The target is AMP-dependent synthetase and ligase from Alphaproteobacteria.

Target sequence: MIQIELYTNNQDEYAELFESVFNFKPIEEKPGWRQLRHPTYFDIMLFSPPPDKSGQSEFLLPKPGEGGKGIEVVICVKELANLRDAVIDRGFECSEIRHPPWGGVEFLFKLEEGYLFRVKQPPTFAE

Starting nanobody, numbered sequentially: QVQLQESGGGLVQPGGSLRLSCAASGTTIDRKKVGWYRQAPGKERELVASIRGRDITKYAESVEGRFTISRDNVKNTLYLQMNSLKPEDTAMYYCRDHYSNSWGQGTQVTVSS

Predicted complex (target, then binder):
Amino acid sequence: MIQIELYTNNQDEYAELFESVFNFKPIEEKPGWRQLRHPTYFDIMLFSPPPDKSGQSEFLLPKPGEGGKGIEVVICVKELANLRDAVIDRGFECSEIRHPPWGGVEFLFKLEEGYLFRVKQPPTFAE
Amino acid sequence: QVQLQESGGGLVQPGGSLRLSCAASGTTIDRKKVGWYRQAPGKERELVASIRGRDITKYAESVEGRFTISRDNVKNTLYLQMNSLKPEDTAMYYCRDHYSNSWGQGTQVTVSS
């Protein structure tokens, strides 16, 4: 099981997105912490680091747009239709829908901190 | 370039009302996460209200029931209707676009007899 932990203060908004649009299930909720699970994708943990008064903390909340550099989280879905609109309707920015030359269909969305997600419907095996 | 321009602040007596406006340019506010913050002298800037997506709203506990956030997507303008104003609502009020992390210049609200 892969577990992905994101540092954020937006736990409620992100949990609602992953539960309602991507069918993750809540596993644990406590102050500053949410854990969600999908049976086939991964776990996502949402962690609010305490304020860094010393400048020495290993848990650094990124400034808006400064997080998640050099990484994508890819969610391979069976059917992409309507997912982009559902993500937009919850207040998240999305790319246009793309049709890569190798097949399939996809779009990107980004969380406020900069964490990048790709939603991908791979080509069918008949292709 | 994102620009946010607040207006509608002023001096008002306790129990009075004001409506703040935030005109946006360089972005559309439809379905995006935008909000109002305030900062009183000597205090940290705090969230007052935000709106995102299909009108999903959030309010600070201290203003819930008294303040209403809304937007006009045709005019590309964010509003804050402030009713039953109290002296503790005195602050500089700022509009924010969360994704570009853009702020307006602020508009002063002063609640005093």

All structures and effects on binding here are computational predictions, not measurements.

## Round 1: CDR2

In the starting binder, the first parent, proline in place of Gly53 and isoleucine in place of Arg54 are predicted to destabilize the complex greatly. The parent's Arg54 holds target Asp89 through a salt bridge, which isoleucine cannot form. The variant has no reliable docking position, and the parent stays.

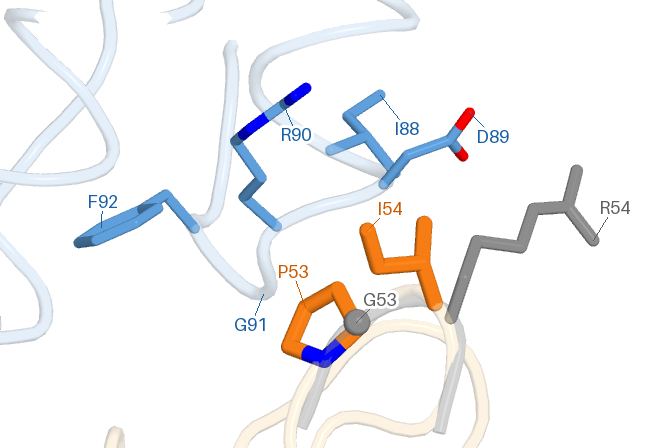
Pro53 and Ile54 overlaid on the parent's pose near target Asp89 and Gly91, with old side chains gray, new ones orange and target residues blue. These views use one predicted model apiece and draw its polar contacts as dashes; the text goes by what most predictions agree on, which may be fewer bonds.

## Round 2: CDR3

Tyrosine in place of His98 and tryptophan in place of Tyr99 are predicted to be harmful. Position 98 still touches target Glu112 but loses its hydrogen bond. Trp99 keeps target Glu93 while trading Phe92, Leu111 and Glu112 for Lys110, and binder Asn101 leaves target Pro64. The larger rings may fit this pose poorly.

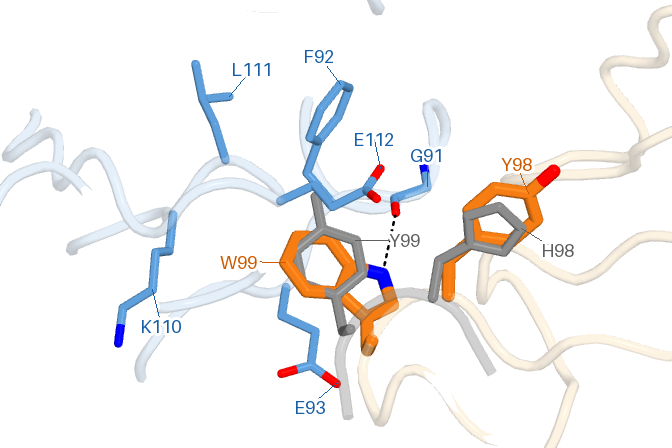
Tyr98 and Trp99 with target Glu93, Lys110 and Glu112.

## Round 3: Three arginines

Tyrosine in place of Arg52, glycine in place of Arg54 and leucine in place of Arg96 are predicted to be very harmful. The parent's arginines meet target Glu13, Asp89 and Glu112, respectively. Removing positive charges opposite these acids may explain why no dependable pose emerges.

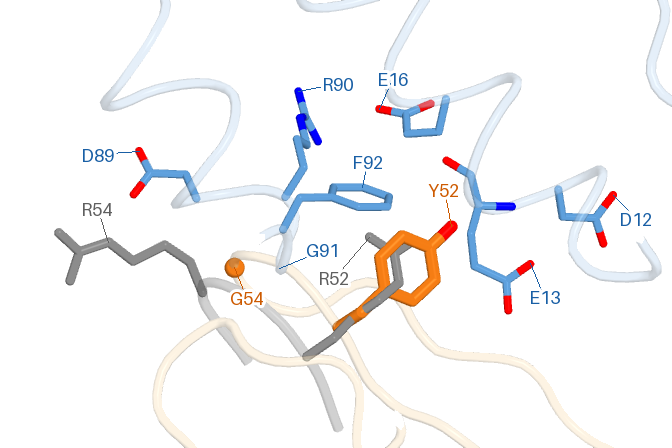
Tyr52 and Gly54 with target Glu13, Asp89 and Arg90.

## Round 4: All three loops

Strong destabilization is predicted for lysine in place of Arg31, isoleucine in place of Gly53 and histidine in place of Arg96. The parent's Arg31 and Arg96 pair with target Asp89 and Glu112. The new pose is uncertain, but histidine, shorter and mostly neutral, is probably a poor salt-bridge partner.

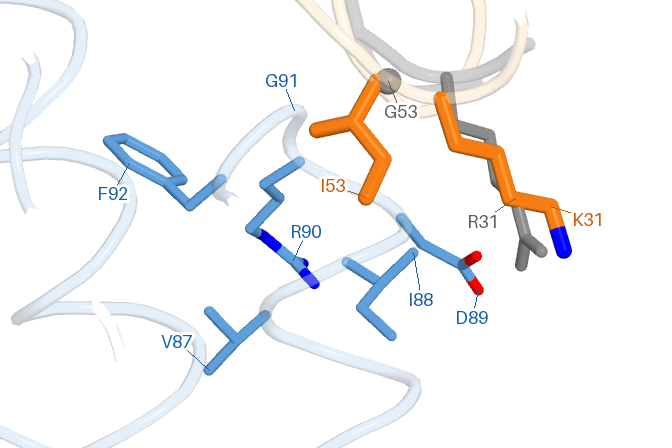
Lys31 and Ile53 overlaid near target Ile88 and Asp89.

## Round 5: Positions 52 and 101

Lysine in place of Arg52 and phenylalanine in place of Asn101 are predicted to destabilize the complex severely. Arg52 donates a hydrogen bond to the backbone of target Arg90, while Asn101 rests against target Pro64. Lysine keeps the charge but may miss arginine's bonding geometry, although the new contacts are unresolved.

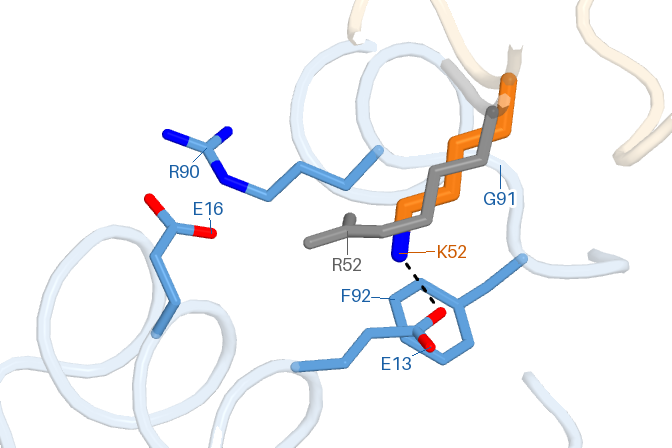
Lys52 with target Glu13 and Arg90.

## Round 6: Positions 53, 99 and 101

Threonine in place of Gly53, phenylalanine in place of Tyr99 and glycine in place of Asn101 are predicted to do great harm. They add bulk beside target Gly91, strip the hydroxyl from the ring against target Phe92, and remove the side chain near target Pro64. Without a trustworthy pose, the cause remains open.

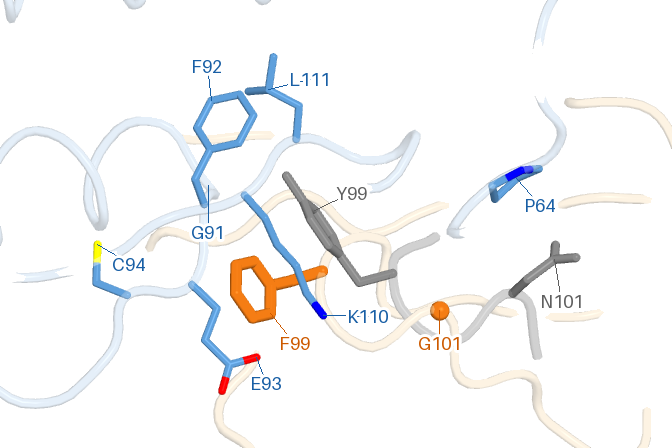
Phe99 and Gly101 with target Pro64, Phe92 and Glu93.

## Round 7: CDR1 and position 99

With isoleucine in place of Arg31, glutamate in place of Lys32 and asparagine in place of Tyr99, the complex is predicted to be greatly destabilized. The parent's Arg31 and Lys32 form salt bridges with target Asp89 and Glu93. Placement is unreliable, but Glu32 could repel that glutamate, and asparagine cannot reproduce aromatic packing.

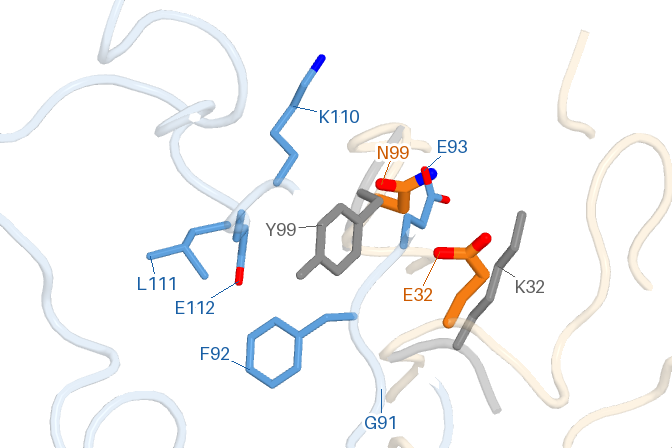
Glu32 and Asn99 overlaid near target Phe92 and Glu93.

## Round 8: Positions 52 and 99

Lysine in place of Arg52 and phenylalanine in place of Tyr99 are predicted to be highly harmful. Both substitutions are conservative, yet no convincing pose remains. Arginine's forked tip near target Arg90, tyrosine's hydroxyl, or both may matter beyond simple charge and ring shape.

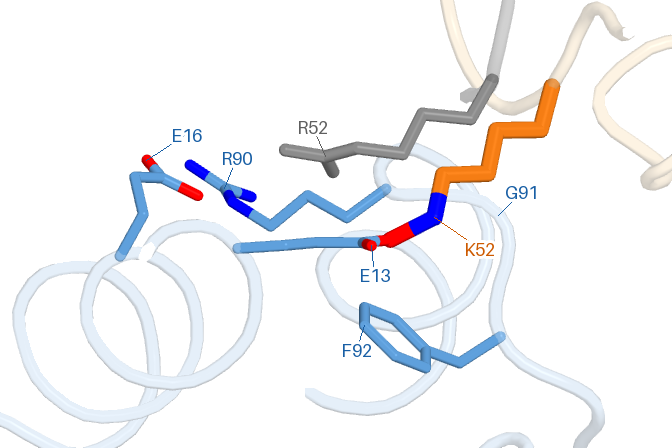
Lys52 with target Glu13, Arg90 and Gly91.

## Round 9: Positions 54 and 96

Tyrosine in place of Arg54 and asparagine in place of Arg96 are predicted to destabilize the complex sharply. Neutral side chains cannot preserve the salt bridges to target Asp89 and Glu112, which may be why docking is uncertain. The starting binder is still the parent.

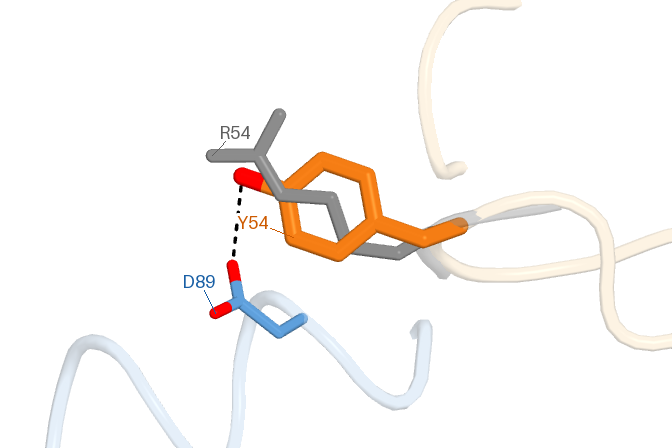
Tyr54 with target Asp89.

## Round 10: CDR2 and position 99

Proline in place of Gly53, isoleucine in place of Arg54 and tryptophan in place of Tyr99 are predicted to stabilize the complex, and all carry forward. The binder shifts. Where glycine only grazed the surface, Pro53 lies against target Gly91, Phe92 and Glu93. Ile54 gives up the salt bridge but contacts target Asp89 and Gly91. Trp99 spreads its broad ring over target Glu93 to Ser95 and the strand from Leu108 to Lys110. Binder Arg31 switches its salt bridge from target Asp89 to Asp85.

Only Trp99 separates this variant from that of round 1, so it rescues the other two substitutions. Since it also appeared in the unfavorable round 2, its value seems to depend on its companions.

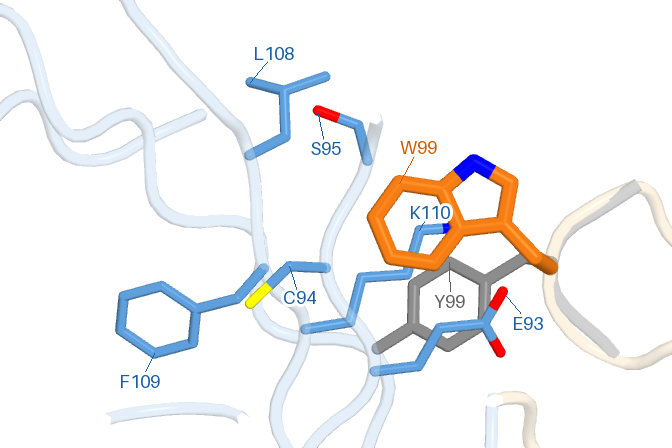
Trp99 with target Glu93, Cys94 and Lys110, with the old binder overlaid on the new pose.

## Round 11: Positions 31, 53 and 99

Phenylalanine in place of Arg31, serine in place of Pro53 and methionine in place of Trp99 are predicted to be very harmful. They remove the charge facing target Asp85 and both rings beside target Glu93. No clear pose results, perhaps because flexible replacements cannot supply the same packing.

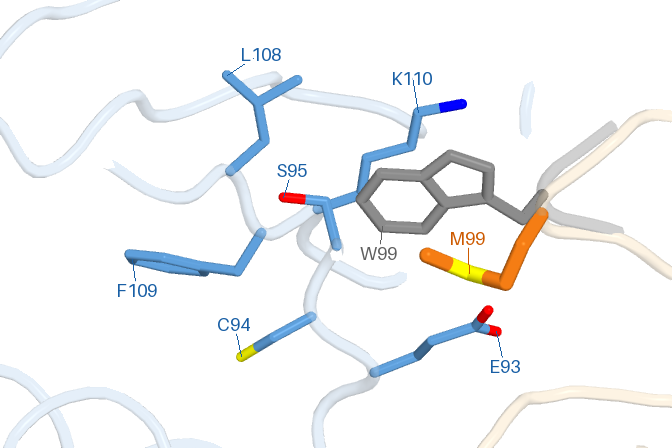
Met99 overlaid near target Cys94, Leu108 and Lys110.

## Round 12: Positions 52 and 54

Major destabilization is predicted for histidine in place of Arg52 and threonine in place of Ile54. His52 retains the hydrogen bond to the backbone of target Gly91 but loses salt bridges to Glu13 and Glu112. The pose shifts, bringing Thr54 to target Ile88. New contacts elsewhere apparently cannot compensate.

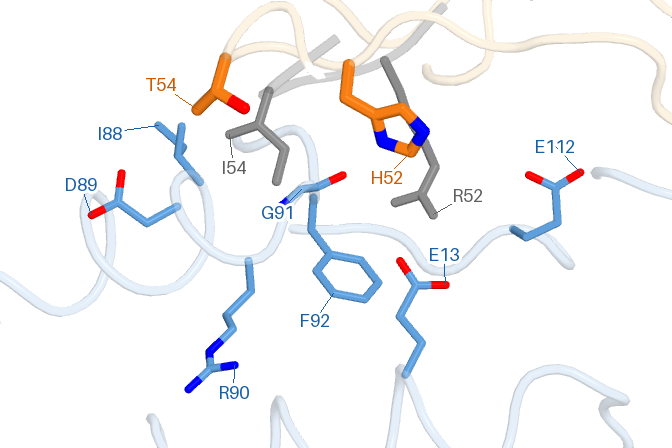
His52 and Thr54 with target Glu13, Ile88, Gly91 and Glu112.

## Round 13: Positions 31, 32 and 99

Lysine in place of Arg31, arginine in place of Lys32 and glutamine in place of Trp99 are predicted to be severely harmful. Charges are preserved, so suspicion falls on losing tryptophan's packing against the target strand. With grouped substitutions and no reliable pose, that remains an inference.

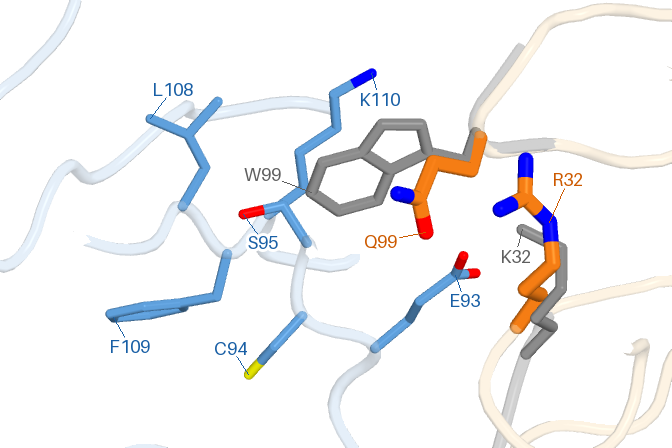
Arg32 and Gln99 overlaid near target Glu93 and Lys110.

## Round 14: Positions 33 and 56

Arginine in place of Lys33 and valine in place of Ile56 are predicted to destabilize the complex greatly. Position 33 moves its salt bridge from target Glu112 to Glu13, position 56 loses its marginal contact, and binder Arg31 disengages. Other contacts form, so these changes do not readily explain such a large effect.

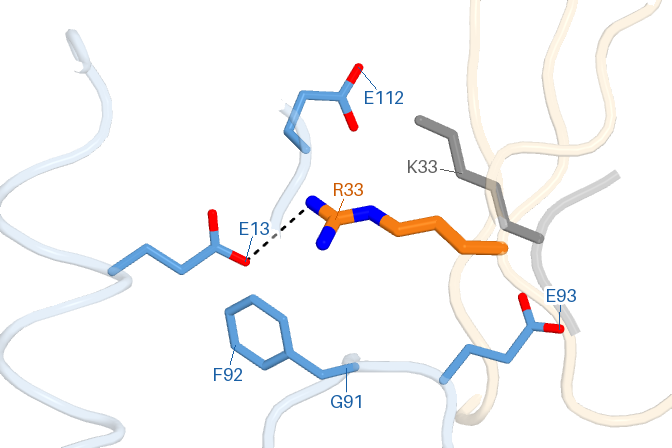
Arg33 with target Glu13, Glu93 and Glu112.

## Round 15: Positions 33 and 101

Asparagine in place of Lys33 and aspartate in place of Asn101 are predicted to be helpful, giving a new parent. Asn33 keeps the backbone hydrogen bond to target Glu93 but loses the Glu112 salt bridge, while Asp101 only brushes target Gly65 and Lys69. The benefit may be indirect: binder Tyr37 now meets target Pro64, and binder His98 gains contacts with target Lys110 and Leu111.

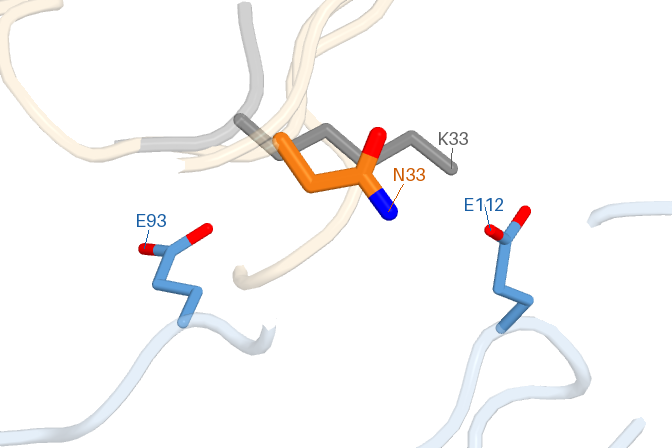
Asn33 with target Glu93 and Glu112.

## Round 16: Positions 32, 96 and 98

Great harm is predicted from aspartate in place of Lys32, glutamine in place of Arg96 and tyrosine in place of His98. The variant cannot be placed with confidence. Asp32 would probably repel target Glu93, and tyrosine may disrupt histidine's hydrogen bonds to the target backbone at Leu111 and Glu112.

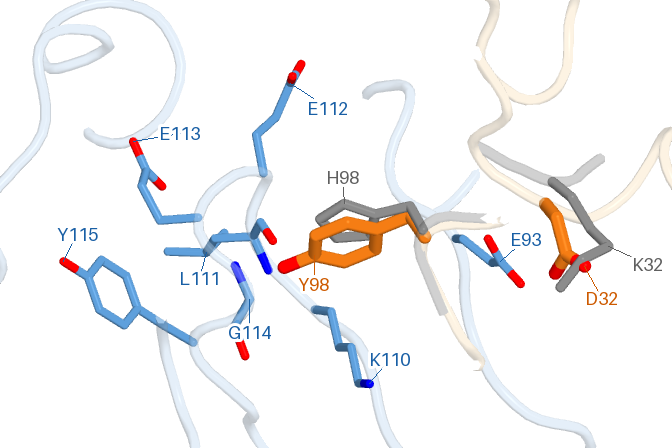
Asp32 and Tyr98 overlaid near target Glu93, Leu111 and Glu112.

## Round 17: Positions 34 and 98

Methionine in place of Val34 and phenylalanine in place of His98 are predicted to stabilize the complex, and both are kept. Phe98 exchanges histidine's hydrogen bonds for packing against target Pro64 and Gly65, where binder Leu47 also meets the proline. Aromatic rings often sit well on proline, which may explain the gain. Position 34 has no lasting target contact either way, but could act indirectly.

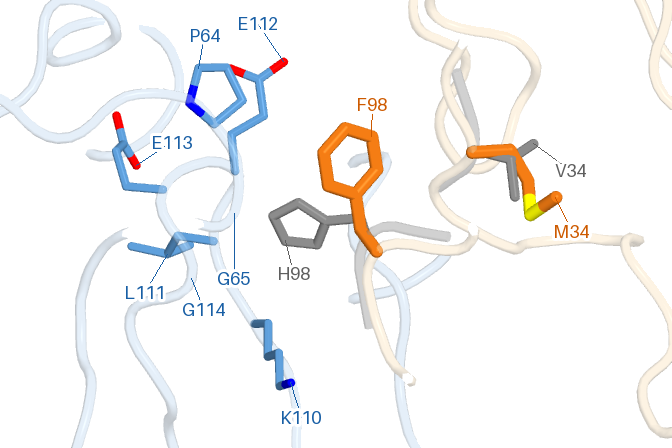
Met34 and Phe98 with target Pro64, Gly65 and Glu112.

## Round 18: Positions 58 and 98

Tyrosine in place of Lys58 and arginine in place of Phe98 are predicted to be very harmful. Tyr58 loses lysine's hydrogen bond to target Asn10 and salt bridge to Glu112. Arg98 pairs with that glutamate instead but abandons target Pro64 and Gly65, apparently a poor exchange.

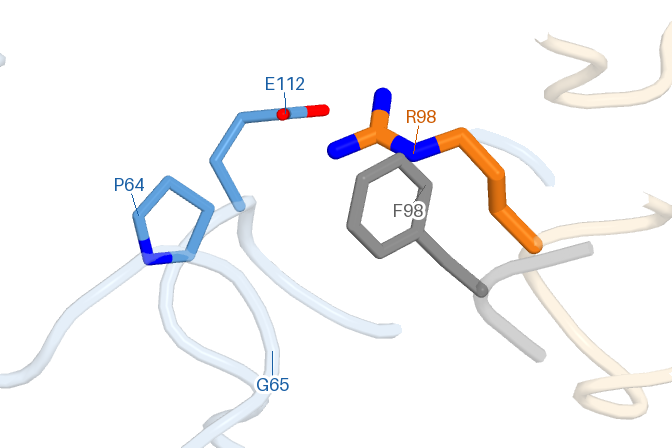
Arg98 with target Pro64, Gly65 and Glu112.

## What the predictions favor

The best design comes from round 17 and is predicted to form a far more stable complex than the starting binder. It carries Asn33, Met34, Pro53, Ile54, Phe98, Trp99 and Asp101.

Final sequence: QVQLQESGGGLVQPGGSLRLSCAASGTTIDRKNMGWYRQAPGKERELVASIRPIDITKYAESVEGRFTISRDNVKNTLYLQMNSLKPEDTAMYYCRDFWSDSWGQGTQVTVSS

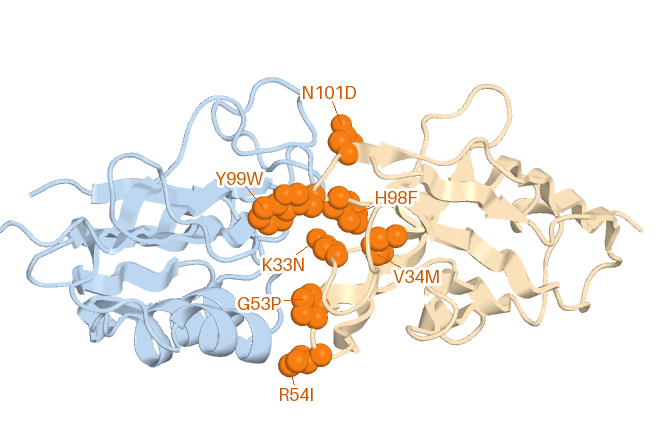
The final complex, with the target pale blue, the binder pale orange and substituted side chains as orange spheres.

The predictions favor positive side chains facing the target's acids: binder Lys32 at target Glu93, Arg52 at Glu13 and Glu112, and Lys58 at Glu112. They also favor nonpolar packing, with binder Pro53 and Ile54 around target Gly91, binder Trp99 against the target's Leu108 to Lys110 strand, and binder Phe98 on target Pro64. Binder position 33 can be neutral and still keep its backbone hydrogen bond.

They disfavor acids at binder position 32, replacing Arg52 even with lysine, and nonaromatic side chains at 99. Because substitutions came in groups, these preferences are best read as belonging to combinations: Pro53 and Ile54 are predicted to be harmful with Tyr99 but helpful alongside Trp99.